An antibody Fv against a RelE/ParE family toxin

The target is a type II toxin-antitoxin system RelE/ParE family toxin from Bacillota: MLFVIEYYTENGICPVFDFIKDQSPKEQAKILREIDLLEEFGLSLGLPHIKKIQGYEDLWELRIKHSSNNFRIFYFCYTGGRFVLLHGIRKTTGKTPSKDLKIADKRRIKYLERSD

The starting Fv is: VH: EVQLVESGGGLVQPGGSLRLSCAASGFTLRNKLINWVRQAPGKGLEWVGEIISIGYSITTHYAESVKGRFTISRDDSKNSLYLQMNSLKTEDTAVYYCARLSSLGGYRPDTDEQSKPWGQGTTVTVSS VL: DIVMTQTPLSLSVTPGQPASISCKSSQSLDPNGGNIGLNWVLQKPGQSPQRLIYEVSNRFSGVPDRFSGSGSGTDFTLKISRVEAEDVGVYYCMQLDLPTTFGQGTKLEIK

A model of the two together, with the target as the first chain:
């Protein structure tokens, strides 16, 4: 099934767009290429590209690596085969900071409340 | 179906201009990375340039051989890309493709349809 | 720019026999072991290119399992375990870092 990629937007601001635009041109291209793979393959894309986040009901990370830089885009699967991109980070350590997971989850909840 | 369709090719004299179109169907061009690739007669594939769209922000990159002469643009209302080619040279003669090189396309099990991440191409001939 | 060099440039194979195509890059495509943007495409006679392999070794949907990709660093290989008549065409490797570059192509023919 071909999926749909949606970028979470709030008050005219799209955090994942802003995150991607802050990266170098090569990094932007790599991030967009990995989002294309998510759009085509969805959750069957598997490791190392995606990972389910433990401790959250329906939160996933898209994992992007370019050179020595590691990026994560957090998303969830909404109805109708829709992946909603919530939050992006540049990782400097092996563990995702809990504050970033909470930001992503809060946006997921806000999205669901607006779309019910 | 998911596809890209090129048009606007033709015969043009050296120094002339031509605008190619790439229309997308089955997906939106917004927030995508799309490439132009060309193939001269009897030759291999050559990357021409890319457009990166992130919201209303557009970034373009070009091969050195076309930099300053070619411009990629987007029209969201028509879900289309354009390749404006100026100061054309005989070595620009080729079939031109627009493509998603990282690949959206492939088999769709729910509709049993084959998506086409490469278009059919449009031919540009630059000769006197 | 990263130069991609394919060998051989032409290959003639008896049906049912294996084929192997090499693609070498002028610099490592990801020295830190990340996802390597190295793809393979096939252009059949009179057609636009079609996709085969993404990220070195992953087959696109609908690509037969007789196609396999491998490699790392600067050395990459596409293998066809048993060549069939439908496999004729020109095979290109391409690297997706900016700027995108292609190998010269390898023409596969049936003997």
């Amino acid at each position: 099934m071909l999926f749909v990629i949606e970028y979470y937007t709030e008050n005219g601001i799209c955090p994942v767009f802003d995150f991607i635009k802050d990266q170098s041109p090569k990094e932007q291209a790599k991030i967009l290429r990995e989002i294309d793979l998510l759009e085509e393959f969805g959750l069957s894309l598997g490791l190392p590209h995606i990972k389910k986040i433990q401790g959250y009901e329906d939160l996933w990370e898209l994992r992007i690596k370019h050179s020595s830089n590691n990026f994560r885009i957090f998303y969830f699967c909404y109805t109708g085969g829709r992946f909603v991109l919530l939050h992006g980070i540049r990782k400097t350590t092996g563990k995702t900071p809990s504050k970033d997971l909470k930001i992503a989850d809060k946006r997921r909840i806000k999205y669901l409340e607006r779309s019910d | 179906e998911v596809q890209l369709v090129e048009s606007g090719g033709g015969l043009v004299q050296p120094g002339g201009s031509l605008r190619l179109s790439c229309a997308a169907s089955g997906f939106t061009l917004r927030n995508k990375l799309i490439n132009w690739v060309r193939q001269a007669p009897g030759k291999g594939l050559e990357w021409v340039g890319e457009i990166i769209s992130i919201g209303y922000s557009i970034t373009t990159h070009y091969a050195e051989s076309v930099k300053g002469r070619f411009t990629i643009s987007r029209d969201d209302s028509k879900n289309s890309l354009y390749l404006q080619m100026n100061s054309l040279k005989t070595e620009d003669t080729a079939v031109y493709y627009c493509a998603r090189l990282s690949s959206l396309g492939g088999y769709r099990p729910d509709t049993d349809e084959q998506s086409k991440p490469w278009g059919q191409g449009t031919t540009v001939t630059v000769s006197s | 720019d990263i130069v991609m060099t394919q060998t051989p440039l032409s290959l003639s194979v008896t049906p049912g026999q294996p084929a192997s195509i090499s693609c070498k890059s002028s610099q490592s495509l990801d020295p830190n072991g990340g996802n390597i943007g190295l793809n393979w495409v096939l252009q059949k006679p009179g057609q636009s290119p079609q996709r085969l392999i993404y990220e070195v070794s992953n087959r696109f949907s609908g690509v037969p399992d007789r196609f396999s990709g491998s490699g790392s660093g600067t050395d990459f290989t596409l293998k066809i375990s048993r060549v069939e008549a439908e496999d004729v065409g020109v095979y290109y490797c391409m690297q997706l870092d900016l700027p995108t570059t292609f190998g010269q192509g390898t023409k596969l023919e049936i003997k």

All structures and binding effects here are computed, and none has been measured. Binder residues carry HC or LC for the heavy or light chain, and residues without a prefix belong to the target. Numbering is sequential along each chain and follows no antibody scheme.

The site is largely helical. The heavy chain covers a nonpolar patch formed by F17, I20, A29 and L32, and its CDR-H3 meets the acidic D36, E39 and E40. The light chain faces the basic K26, K30 and R33, and also reaches L37, F41, H49 and the stretch from K65 to S67. The starting Fv is the first working design.

The first design carries LC N32L. The CDR-L1 asparagine rests against S67 and hydrogen bonds to K65 through its own backbone. Relative to the working design, LC N32L is predicted to bind worse, and it is set aside. The variant has no reliably modelled position on the target. A branched, nonpolar side chain may be awkward beside this polar stretch.

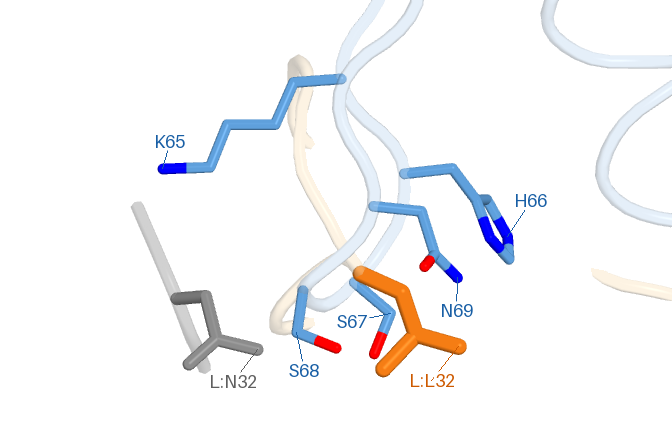
LC N32L overlaid on the earlier pose near K65, S67 and S68, with the old side chain gray, the new one orange and target residues blue. In every panel, a dashed line is a polar contact in that particular model; only those that persist from model to model count as bonds in the text.

HC I54E replaces a CDR-H2 isoleucine that nestles among F17, I20, K21 and Q28. The prediction flags a possible affinity loss, so isoleucine stays. The glutamate's contacts are uncertain, but a carboxylate would probably pay to shed water beside F17 and I20, a cost that nearby K21 may not repay.

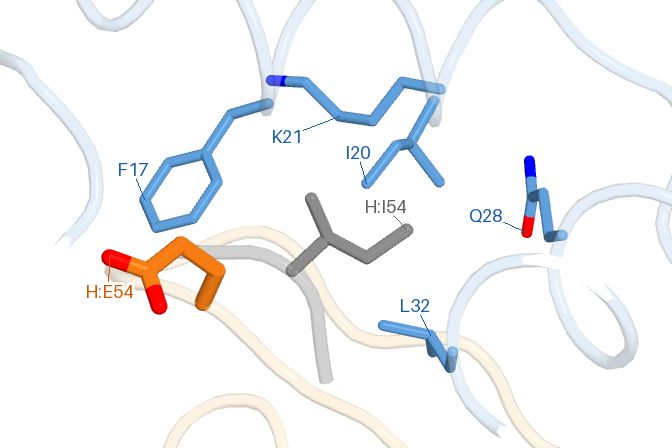
HC I54E overlaid on the earlier pose, with F17, I20, K21 and Q28.

LC N35R alters a CDR-L1 asparagine whose backbone hydrogen bonds to K30. In this variant, predicted recognition of the target is poorer, and the change is dropped. No dependable binding geometry emerges. Arginine may be too long for the space, or its charge unwelcome near K30.

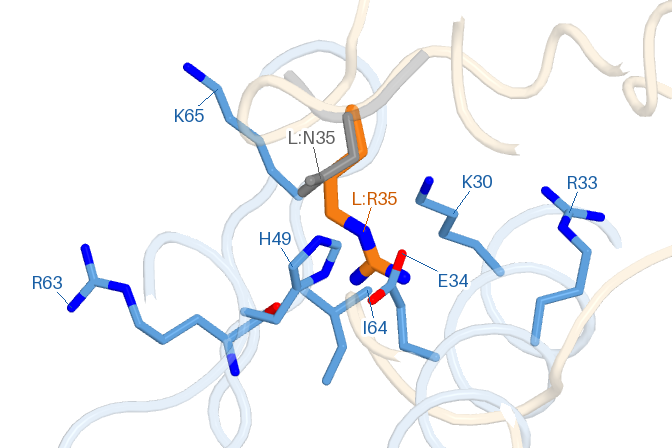
LC N35R superimposed on the earlier pose, near K30, R33, E34 and K65.

LC N35D gives the same position beside K30 a negative charge with little change of shape. Relative to the working design, it is predicted to bind far worse, again without a settled pose. Since both charges fare badly, the position plausibly prefers a neutral amide, lying as it does near both K30 and E34. Asparagine is retained.

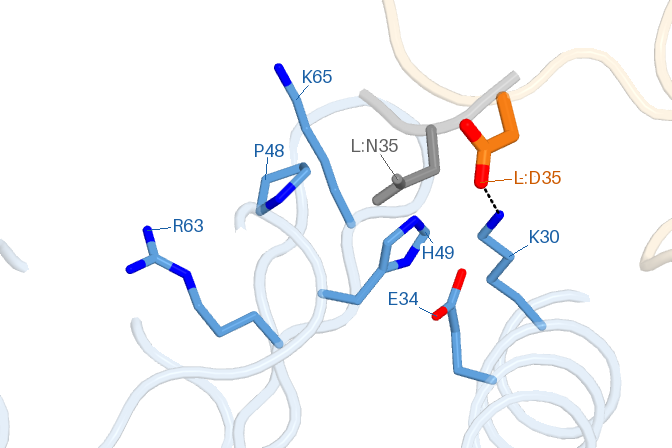
LC N35D with K30, E34, H49 and K65.

HC I52L exchanges a CDR-H2 isoleucine lying against A29 and L32 for its isomer. The calculation flags a possible loss of affinity, and the working design stands. The variant cannot be placed with confidence. Because size and nonpolar character are conserved, the likely issue is shape: isoleucine branches closer to the backbone and may fit this helix face more snugly.

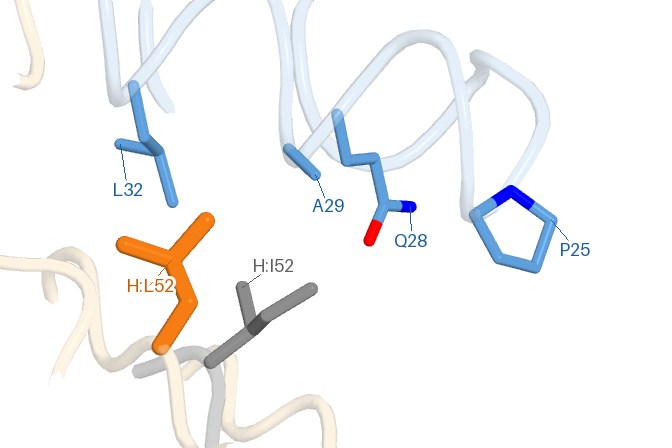
HC I52L overlaid on the earlier pose, with P25, Q28, A29 and L32.

HC G105S adds a small side chain to a CDR-H3 glycine that only grazes E40. In this variant, computed recognition is far poorer, so glycine stays. There is no trustworthy pose, and the slight original contact does not explain so large an effect. The loop may need a backbone conformation that only glycine adopts easily.

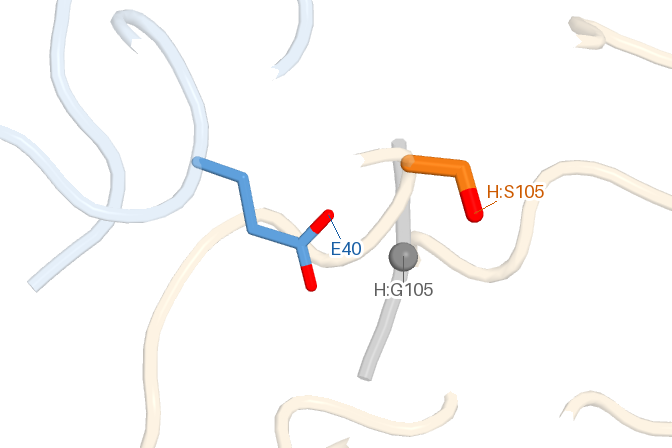
HC G105S superimposed on the earlier pose beside E40.

HC L104G removes the neighbouring leucine side chain, which leans on E40. Relative to the working design, HC L104G is predicted to bind better, and it is carried forward. The glycine backbone now hydrogen bonds to E40. Elsewhere, LC N35 settles against K30 and gains a hydrogen bond to the K65 backbone. A carboxylate is probably better served by a backbone amide than by a hydrocarbon, and losing the bulk may let the loop offer one.

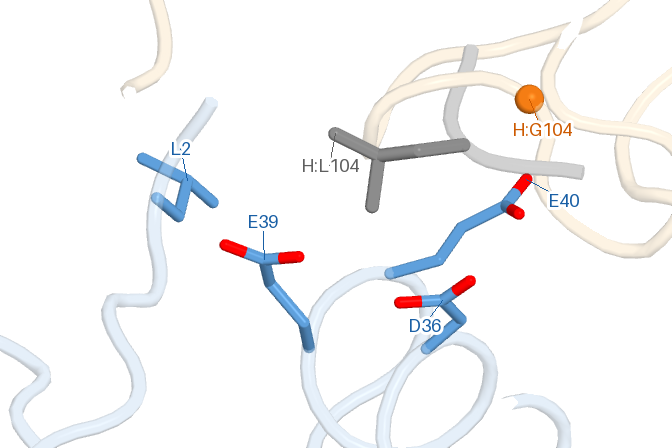
HC L104G with L2, D36, E39 and E40.

LC D97Y replaces a CDR-L3 aspartate that lies against K26, forms a salt bridge with it and hydrogen bonds to H66. The prediction flags a possible large affinity loss, and the change is rejected. How the variant would sit is unclear. Tyrosine cannot supply the charge that pairs with K26, and its ring may crowd a space suited to a short side chain.

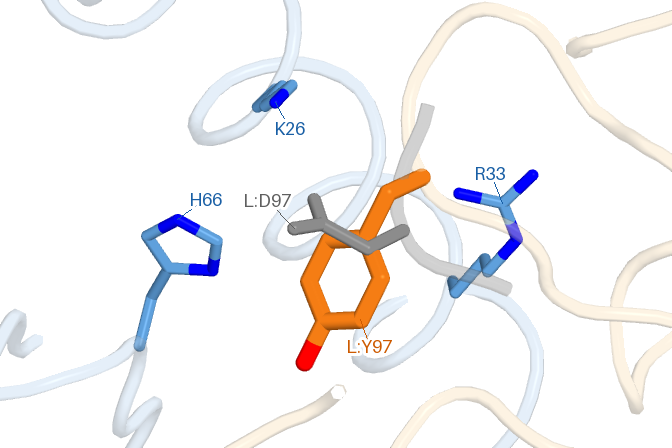
LC D97Y with K26, R33 and H66.

LC S61N enlarges a CDR-L2 serine in marginal contact with F41. In this variant, predicted recognition is intact but no better, so serine remains. The asparagine makes fuller contact with F41 and HC I54 reaches L32, while LC N35 loses its hydrogen bond to the K65 backbone. These small shifts may cancel.

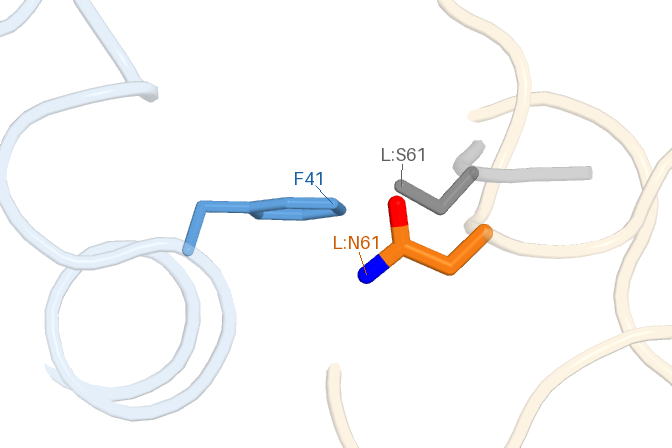
LC S61N beside F41.

LC E55N neutralizes a CDR-L2 glutamate that hydrogen bonds to H49 and sits close to the like charge of E34. Relative to the working design, it is expected to bind worse and is not kept. The shorter asparagine only brushes E34, L37 and H49, and LC N35 loses both its packing against K30 and its bond to the K65 backbone. Those interactions and the bond to H49 appear to be worth more than any relief from repulsion.

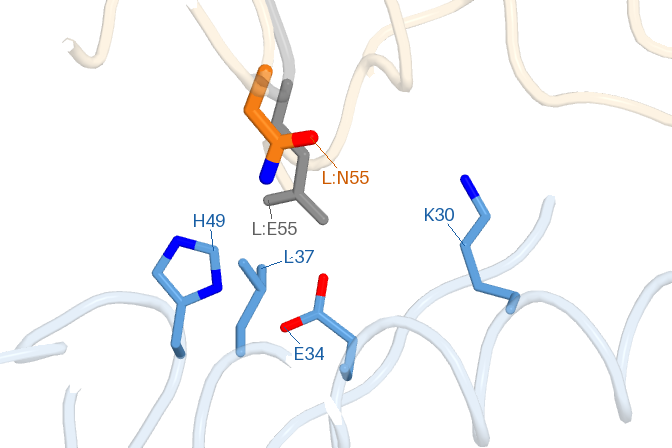
LC E55N with K30, E34, L37 and H49.

LC G37E puts an acidic side chain on a CDR-L1 glycine that scarcely reaches K30. The prediction flags a possible large affinity gain, and the change joins HC L104G in the working design. The glutamate lies along K30 and R33 and forms salt bridges with both, although it also comes near E34. LC N35 trades its earlier contacts with K30 and K65 for a side-chain hydrogen bond to K30. The likely source of the gain is a carboxylate placed between basic residues one helical turn apart.

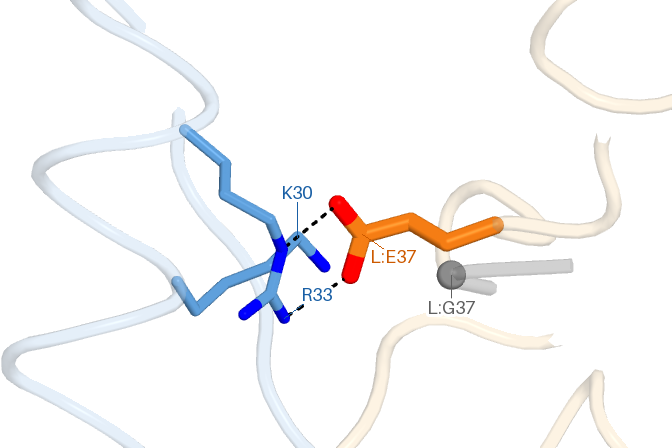
LC G37E with K30 and R33.

HC S103G trims a CDR-H3 serine in light contact with D36, L37 and E40. In this variant, modelled recognition is better, and the change is adopted. The glycine's own contacts remain faint, but its neighbours engage the helix: HC S102 hydrogen bonds to the R33 backbone, and HC G104 forms a backbone-to-backbone bond with D36. HC V2 also comes to rest against L2. The benefit seems indirect, with glycine letting the loop fit more closely.

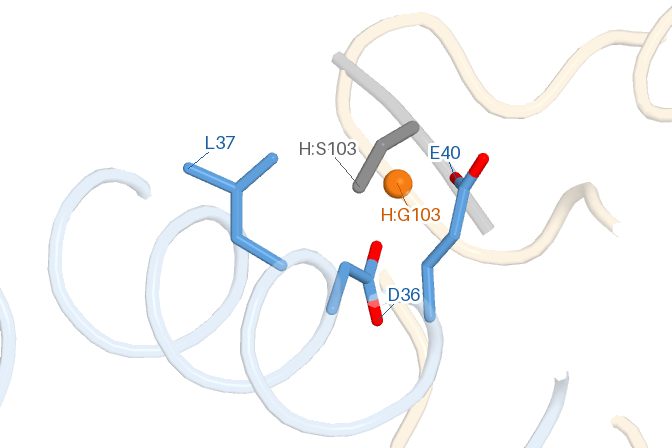
HC S103G with D36, L37 and E40.

LC N32G removes the side chain of an asparagine that now contacts S67 and S68 and still bonds to K65 through its backbone. Relative to the working design, it is predicted to bind about the same, and asparagine stays. Glycine keeps only a glancing contact with S67. The lost interactions thus seem dispensable in this setting, which suggests that LC N32L suffers from what leucine introduces, although the two changes are made in different backgrounds.

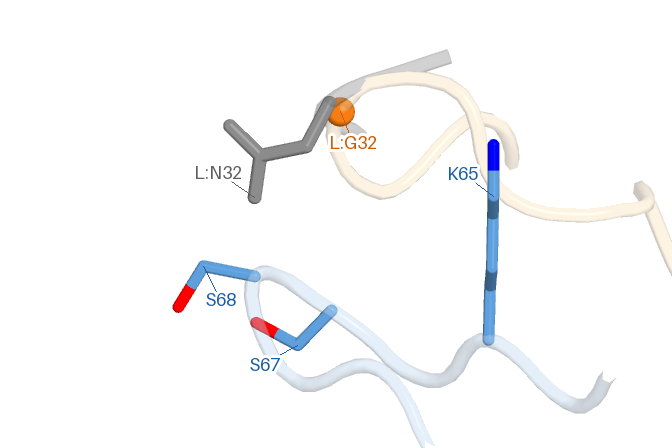
LC N32G with K65, S67 and S68.

HC G106N adds an amide to a CDR-H3 glycine at the fringe of E40. The calculation flags it as possibly neutral for affinity, and the working design is unchanged. The asparagine skims M1, L2 and E40, while HC R108 loses its packing against L2. This position apparently has room for a side chain but gains little from this one.

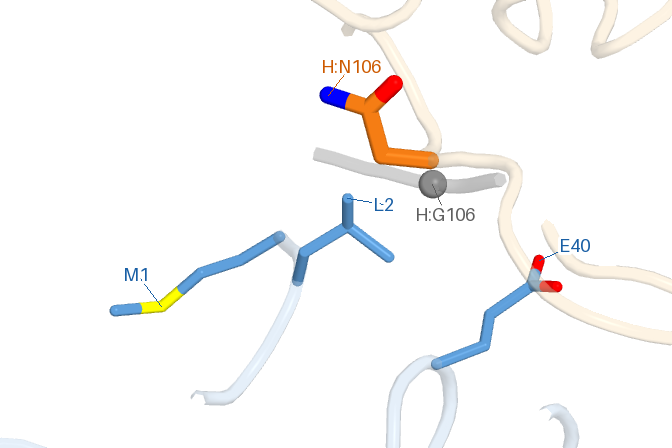
HC G106N with M1, L2 and E40.

The best design overall, predicted to bind far better than the start and with a confidently modelled interface, is HC S103G + HC L104G + LC G37E: VH: EVQLVESGGGLVQPGGSLRLSCAASGFTLRNKLINWVRQAPGKGLEWVGEIISIGYSITTHYAESVKGRFTISRDDSKNSLYLQMNSLKTEDTAVYYCARLSGGGGYRPDTDEQSKPWGQGTTVTVSS VL: DIVMTQTPLSLSVTPGQPASISCKSSQSLDPNGGNIELNWVLQKPGQSPQRLIYEVSNRFSGVPDRFSGSGSGTDFTLKISRVEAEDVGVYYCMQLDLPTTFGQGTKLEIK

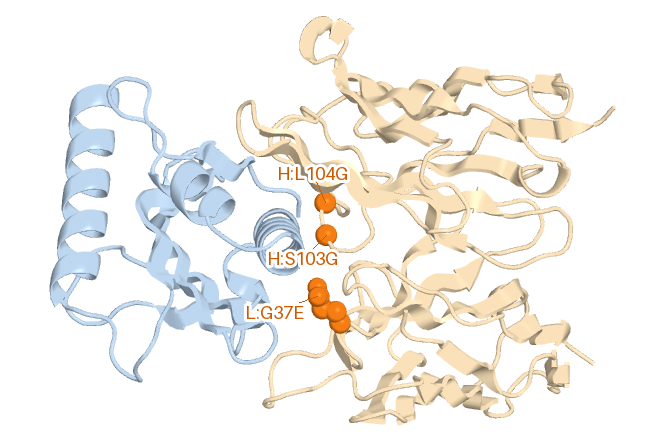
The whole final complex, with the target pale blue, the binder pale orange and the changes HC S103G, HC L104G and LC G37E as orange spheres.

Against this target, the predictions favor acidic light-chain residues facing the basic side of the site: LC E37 for K30 and R33, and LC D97 for K26 and H66. They also favor LC E55, which reaches H49 despite the nearness of E34. The nonpolar patch is best matched, among the residues tried, by isoleucine at HC 52 and HC 54. The acidic side is met by salt bridges from HC R100 and LC R51, neither of them varied here, and by the CDR-H3 backbone, with glycine favored from HC 103 to HC 105.

The predictions disfavor either charge at LC 35, leucine at LC 32 or HC 52, a carboxylate at HC 54, tyrosine at LC 97, and even a side chain as small as serine at HC 105. They leave some latitude at the edges, where glycine at LC 32 and asparagine at LC 61 or HC 106 make little difference.